Shaping a minibinder against a Streptomycetaceae signal peptidase I

The surface that the binder covered on signal peptidase I from Streptomycetaceae comprised a largely hydrophobic N-terminal helix, an exposed strand edge, and neighbouring strands and loops bearing several basic residues. The 64-residue starting binder laid two helices along the target helix and paired a short strand with the exposed edge. No binder was made or tested, and all structures and binding effects were computed.

Target sequence: MHTAELVYLAGLTLTFSVIASCTYFVRVVSESMAPTLLVDDRLLVIRRAVLTRCFPARGQIVVFTADAKNPEGGSSRRRMVKRVAATGGDSILVGDDFLADGGYEPKRVDVPAGGLYVLGDNRQVSRDSREYGCIPSRQVTGLVVLVVWPPRRARVVR

Starting binder sequence: DSDDYAEPVYDPELVAYVVDPFVKKHEKQFKKIGLNDKQIKKIKKFLIKRMYSIYKKQRKEFKQ

The predicted pose of the binder on its target:
């Protein structure tokens, strides 16, 4: 009851304290990541500060901040959630419905070092790198790892 | 009516949703060291309170 219990409690307390110090929660406000993330989903995000290797990587869902004008032309700071489609040194083909008179031609985007090309999973409604180009990787604040709430949607995010 | 963004959330109920599955997954290990259901529930509440305190402190330091 005493010594073994106290050691186990101390270990759990330390473990969860570290987790809390390295994470934060956000609520999804837009439909841009549907159906992967739905409006009102609560997410657990790992802070960038504790992510040193292989971050950001292709396929990860990231939280980033944008200055007033970059994503929407508004005057306030925003936190966005998008999927990394390409990282610095990569190339990605992006299609546009129409670019020239009578034609459709996929455009190749070479992602610069220190940049990320990000897309929403809901391509029809998402405003992402297709409109505003690559974002600096320094704007990323964390990695989305879980849907925590609602309970019926609780899962590891891919 | 909403922007393309996510909002920070500081709610003890969310902390419970992180802690509860872990406690349930390790329930057999707790019982092996002699804890009963009442003690396990008390540990869970303590962990939730501790984690929430850390998140709440971060909210004060984290200026958006």
């Amino acid at each position: 009851m005493h010594t073994a219990e106290l050691v186990y409690l101390a270990g759990l307390t330390l473990t969860f304290s570290v987790i809390a110090s390295c994470t934060y929660f956000v609520r999804v406000v837009s439909e841009s990541m549907a159906p992967t993330l739905l409006v009102d989903d609560r997410l657990l995000v790992i802070r960038r500060a504790v992510l040193t290797r292989c971050f950001p990587a292709r396929g990860q869902i990231v939280v980033f901040t944008a200055d007033a004008k970059n994503p929407e032309g508004g005057s306030s700071r925003r936190r966005m959630v998008k999927r990394v489609a390409a990282t610095g040194g990569d190339s990605i083909l992006v299609g546009d419905d129409f670019l020239a008179d009578g034609g459709y031609e996929p455009k190749r985007v070479d992602v610069p070092a220190g940049g990320l090309y990000v897309l929403g999973d809901n391509r029809q409604v998402s405003r992402d790198s297709r409109e505003y180009g690559c974002i600096p990787s320094r704007q990323v604040t964390g990695l989305v790892v879980l849907v925590v709430w609602p309970p019926r949607r609780a899962r590891v995010v891919r | 009516d909403s922007d393309d963004y996510a909002e920070p959330v500081y709610d003890p109920e969310l902390v419970a949703y992180v802690v509860d599955p872990f406690v349930k997954k390790h329930e057999k290990q707790f019982k092996k060291i002699g804890l009963n259901d009442k003690q396990i529930k008390k540990i869970k509440k303590f962990l939730i309170k501790r984690m929430y305190s850390i998140y709440k402190k971060q909210r004060k330091e984290f200026k958006q």

Each variant added mutations to the baseline, the best design up to that point. All mutations refer to the binder.

Introducing D4->N/I54->L/Y55->H/F62->V was predicted to leave binding about the same. In the N-terminal loop, N4 gave up the aspartate's hydrogen bonds to target S30 and S32 and its salt bridge to K82. In the second helix, L54 shifted from target A20 toward S21 and V62 drew away from R79, while H55 kept the hydrogen bond to T23 and added backbone bonds nearby. Gains and losses may have cancelled, and the starting design remained the baseline.

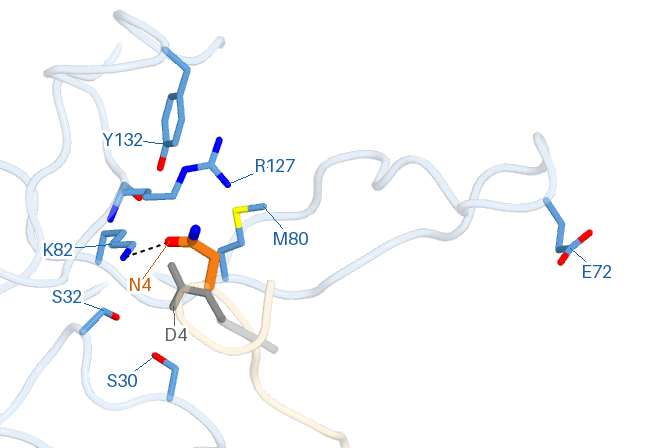
D4->N near target S30, S32 and K82, with the old side chain in gray, the new one in orange and target residues in blue. Each close-up shows one of several predicted models, with close polar atoms joined by dashes; a bond that most other predictions lack is treated as absent in the text.

The predicted affinity of Y5->D/P8->V/Y55->L/Q58->A marked a decline from the baseline. D5 took over from D4 the bonds to target S30, S32 and K82, and V8 reached target Y24. In the second helix, however, L55 could not hydrogen-bond to target T23, and A58 lost the glutamine's bonds to A20 and R47. These losses may have outweighed the new contacts.

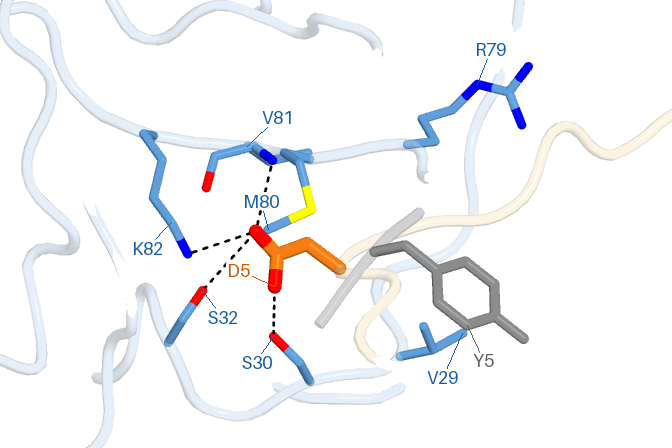
Y5->D beside target S30, S32, V81 and K82.

V9->W/F46->L/R50->V/Q58->E counted as a heavy loss for predicted binding. Although E58 formed a salt bridge with target R47, W9 lost the backbone bond to target F25, and binder Y5 came away from V29, suggesting that the bulky indole disturbed strand pairing. The smaller L46 and V50 also surrendered contact with target T13 and a hydrogen bond to S17, respectively.

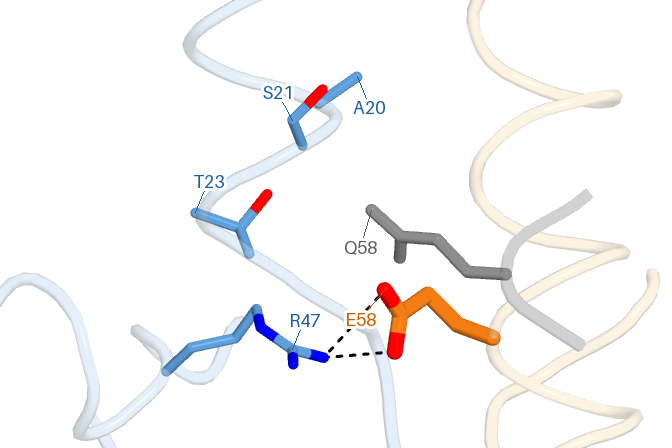
Q58->E with target A20, S21, T23 and R47.

E7->K/I43->M/F46->W/M51->Y appeared highly detrimental to modelled binding. The binder could not be placed reliably, so only the former contacts offered clues. K7 put a positive charge where glutamate had paired with target R27, and the other mutations altered side chains fitted against target L9, T13, F16 and A20. Repulsion and crowding were both plausible.

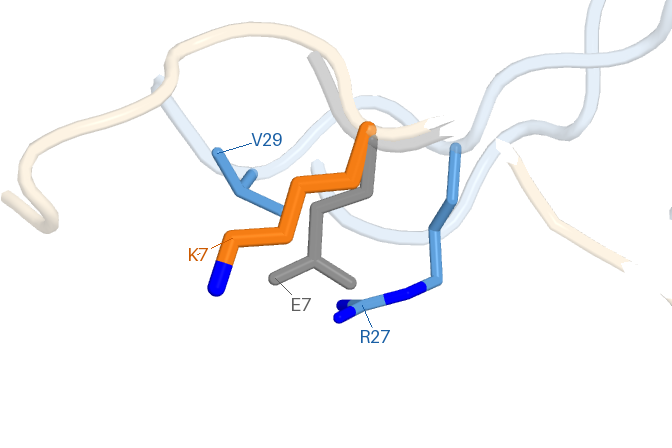
E7->K with target R27 and V29.

With Y5->E/A6->E/M51->I/Q58->Y, the computed hold on the target was far looser, and again no dependable complex emerged. A6 had rested against target V26 within the paired strand, a hydrophobic setting probably ill suited to glutamate. Branched I51 might also have fitted target F16 and A20 less well than flexible methionine, but the effects could not be separated.

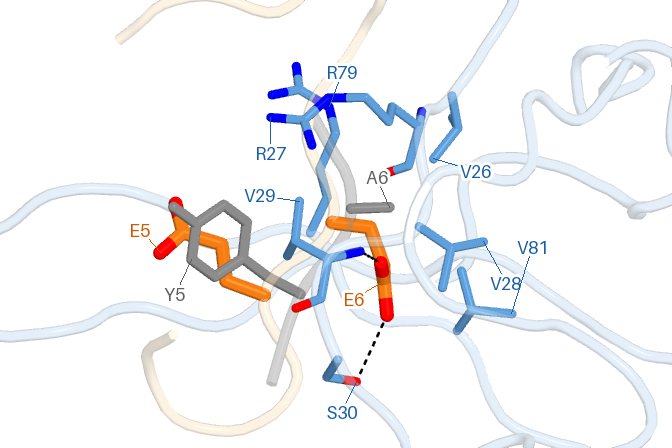
A6->E and Y5->E near target V26, V29, S30 and R79.

When L14->I/L47->D/Y55->W/Q58->E was introduced, predicted binding weakened sharply, and the binder's position became uncertain. L47 had lain against target L12, T13 and F16, where burying an aspartate would be costly. The variant also reshaped the first-helix leucine that met target F25, R42 and W149, and enlarged the ring beside T23, so no single cause was established.

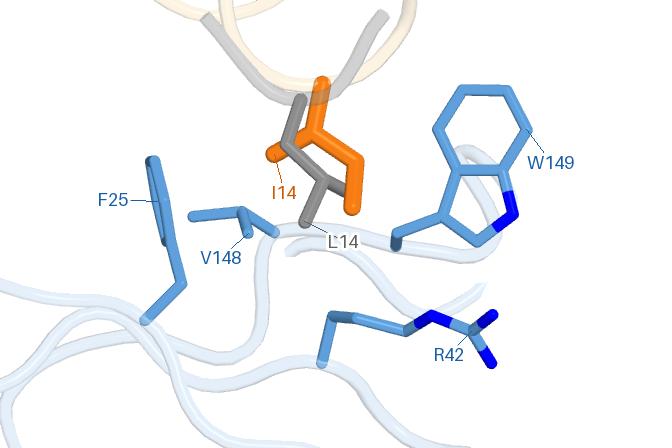
L14->I among target F25, R42, V148 and W149.

For S2->H/D3->Y/Y5->E/P8->I, predicted affinity improved on the baseline. Whereas Y5 had contacted only target V29, E5 also hydrogen-bonded to S32 and the backbones of R79 and V81, and took over the K82 salt bridge from binder D4. I8 extended to target Y24, Y3 lay against R78 without the former salt bridge, and H2 made no lasting contact. The better-anchored strand was a likely explanation, although an acid at position 5 had also occurred in unsuccessful combinations. This variant became the baseline.

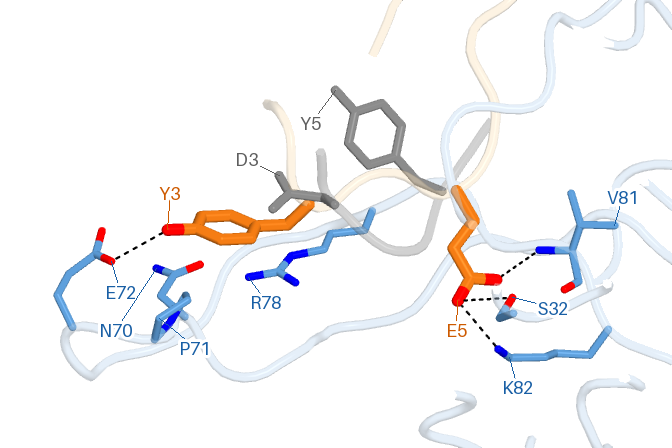
Y5->E and D3->Y near target S32, R78, V81 and K82.

E7->D/F22->Y/L35->Q/Y55->F ranked as a major setback for predicted binding. D7 preserved the salt bridge to target R27 but lost V29, Y22 stayed against L12 and F16, and position 35 remained peripheral. F55 retained the tyrosine's nonpolar contacts but lacked the hydroxyl that bonded to target T23. That loss echoed the earlier L55, although such modest changes did not fully explain the size of the decline.

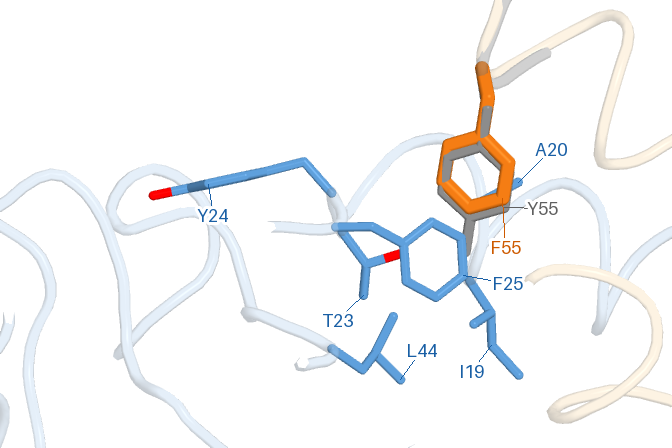
Y55->F beside target A20, T23, Y24 and F25.

L14->E/Y17->F/M51->P/F62->Y seemed very damaging to modelled binding. E14 gained a salt bridge to target R42 at the expense of contact with F25, while F17 stayed on W149 and P151, and Y62 moved toward T65 and R79. P51 lost target F16 and, as a proline, probably distorted the second helix. Binder V18 and F22 also lost aromatic partners, suggesting a loosened hydrophobic interface.

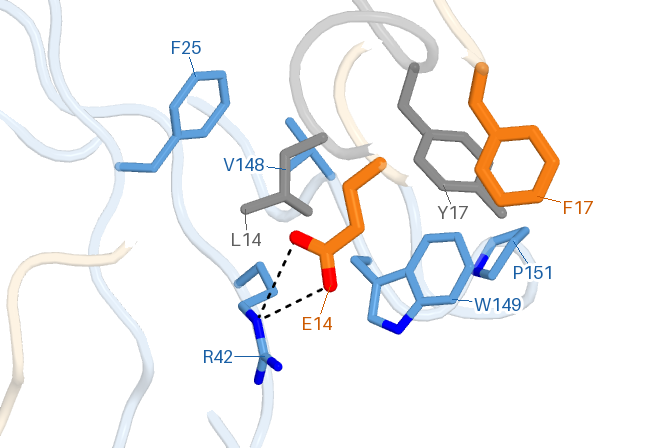
L14->E and Y17->F with target F25, R42, W149 and P151.

The change L14->W/V18->E/V19->Y/Q58->S left the computed grip much weaker. In the first helix, W14 exchanged target F25 for V148, E18 brought a charge against F25, and Y19 lost the valine's contact with F16. S58 hydrogen-bonded to target R47, but this evidently did not compensate. The first helix seemed to suit compact, nonpolar side chains at these positions.

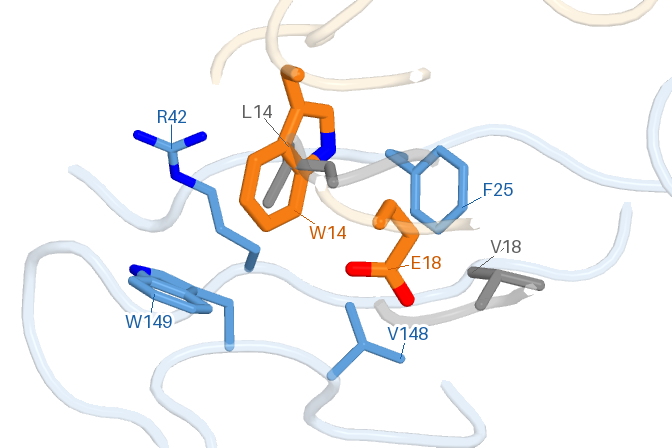
L14->W and V18->E with target F25, R42, V148 and W149.

If A6->L/E7->N/I43->V/F62->Y was introduced, binding was expected to change little. L6 reached beyond target V26 and R79 to V28, V63 and V81, while N7 kept its backbone bond to R27 but lost the salt bridge and the V29 contact. V43 still met target L9, and Y62 hydrogen-bonded to R47. The salt bridge was thus dispensable in this combination, perhaps offset by the added hydrophobic contact. The baseline was retained.

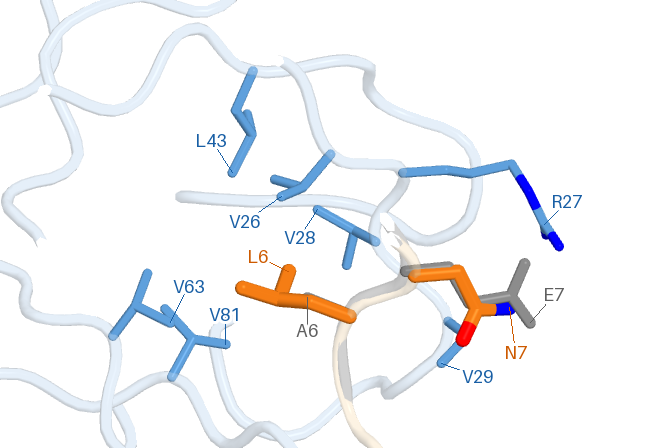
A6->L and E7->N with target V26, R27, V28, V63 and V81.

The affinity predicted for I43->V/Y55->K/Q58->A/F62->L exceeded that of the baseline. K55 preserved the hydrogen bond to target T23 and the contact with F25, and added bonds to the A20 and T23 backbones. Lysine plausibly suited this site by combining a nonpolar stem with a tip that donates hydrogen bonds. L62 stayed on target Y24, reached T141 and made a backbone bond to R79. V43 eased away from target L9, and A58 replaced a glutamine that by then contributed little. All four mutations were carried forward.

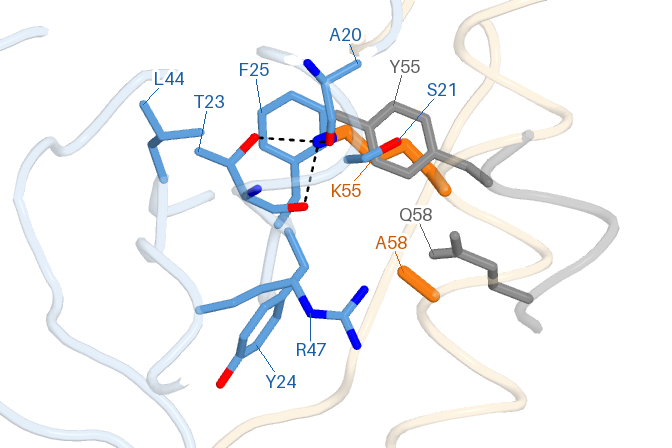
Y55->K and Q58->A near target A20, T23, F25 and R47.

E13->D/Y17->E/R50->M/L62->M was judged a severe loss for predicted binding. E17 replaced an aromatic ring spanning target W149 and P151 with a charged group that reached only W149. M50 gained contact with target T13 but lost the hydrogen bond to S17, and M62 left Y24, T141 and R79 for R47. Position 13 had hardly been engaged, making the other mutations likelier causes.

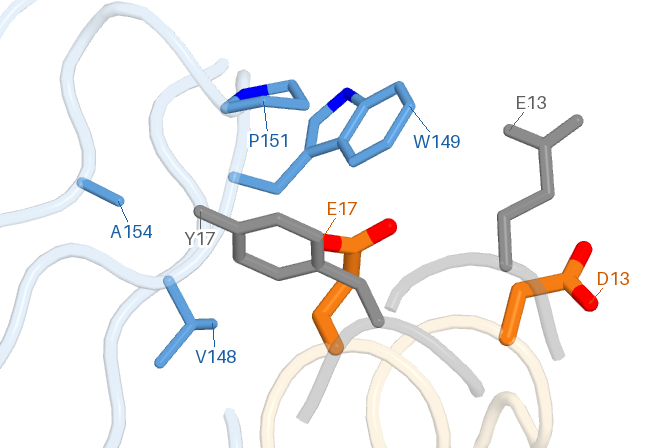
Y17->E and E13->D near target W149 and P151.

V15->I/K25->A/K31->R/K63->N appeared beneficial to modelled binding. At the end of the second helix, N63 hydrogen-bonded to target R79, where lysine had only grazed R77 and R79. Removing a positive charge beside these arginines may also have helped. I15 merely brushed target F25, and positions 25 and 31 made no sustained contact before or after, so any contribution from them was probably indirect. This variant became the new baseline.

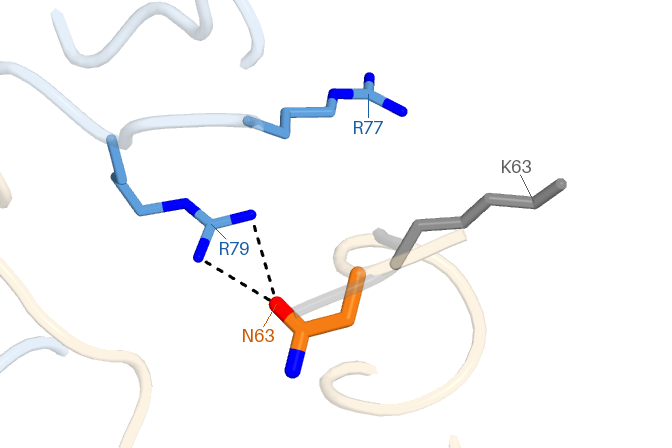
K63->N beside target R77 and R79.

After F30->Y/L35->R/K55->M/A58->L, the predicted hold was far looser. Y30 kept target L9 but lost Y8 and L12, and R35 withdrew from L9, consistent with polar groups fitting this hydrophobic face poorly. M55, lacking the lysine's amino group, lost the bonds to target A20 and T23 and no longer touched F25. The bond from binder R50 to target S17 also disappeared, and new contacts from L58 did not offset these losses.

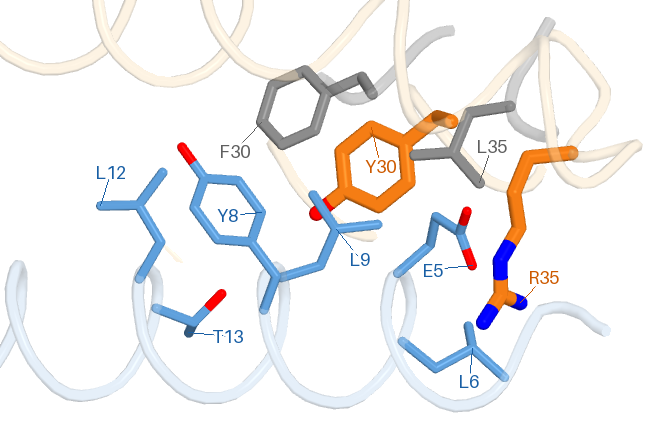
F30->Y and L35->R along target Y8, L9 and L12.

Introducing D4->S/E13->R/F30->L/L47->F was predicted to make little difference to binding. S4 preserved the bond to the target R79 backbone, and R13 reached W149. The smaller L30 kept only target Y8, whereas the larger F47 spread from F16 to L12 and T13. Hydrophobic contact seemed to have been redistributed, and the baseline stood.

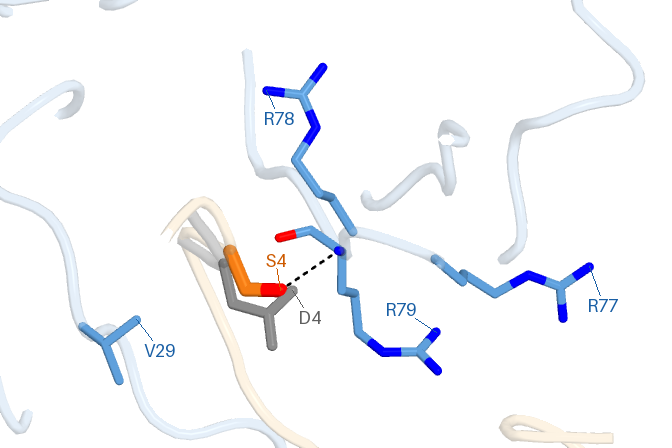
D4->S near target R77, R78 and R79.

The best design combined S2->H/D3->Y/Y5->E/P8->I, I43->V/Y55->K/Q58->A/F62->L and V15->I/K25->A/K31->R/K63->N. It was predicted to bind far better than the starting design, with a confidently modelled interface.

Final binder sequence: DHYDEAEIVYDPELIAYVVDPFVKAHEKQFRKIGLNDKQIKKVKKFLIKRMYSIKKKARKELNQ

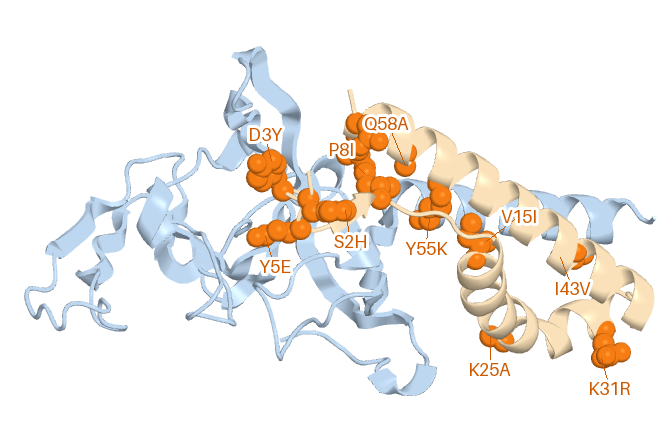
The whole final complex, with the target in pale blue, the binder in pale orange and side chains that differ from the start as orange spheres.

Because mutations always came in groups, preferences at single positions remained inferences. The predictions favored backbone pairing of binder residues 5 to 9 with target F25, R27, V29 and R79, supported by glutamate at 5 for target S32 and K82, aliphatic side chains at 6, 8 and 9, and glutamate or asparagine at 7. They also favored a continuous hydrophobic face, with binder L14, Y17 and V18 covering target F25, W149 and P151, and binder V19, F22, F30, L47 and M51 lining the target helix.

The preferred polar anchors were arginine at binder position 50 for target S17 and a hydrogen-bond donor at 55 for target T23, with lysine in the best design. Leucine at 62 and asparagine at 63 secured the C-terminal end near target Y24 and R79. The predictions argued against charges on the hydrophobic face, a positive charge opposite target R27, tryptophan at 9 or 14, proline within the second helix, and purely nonpolar side chains at 50 or 55.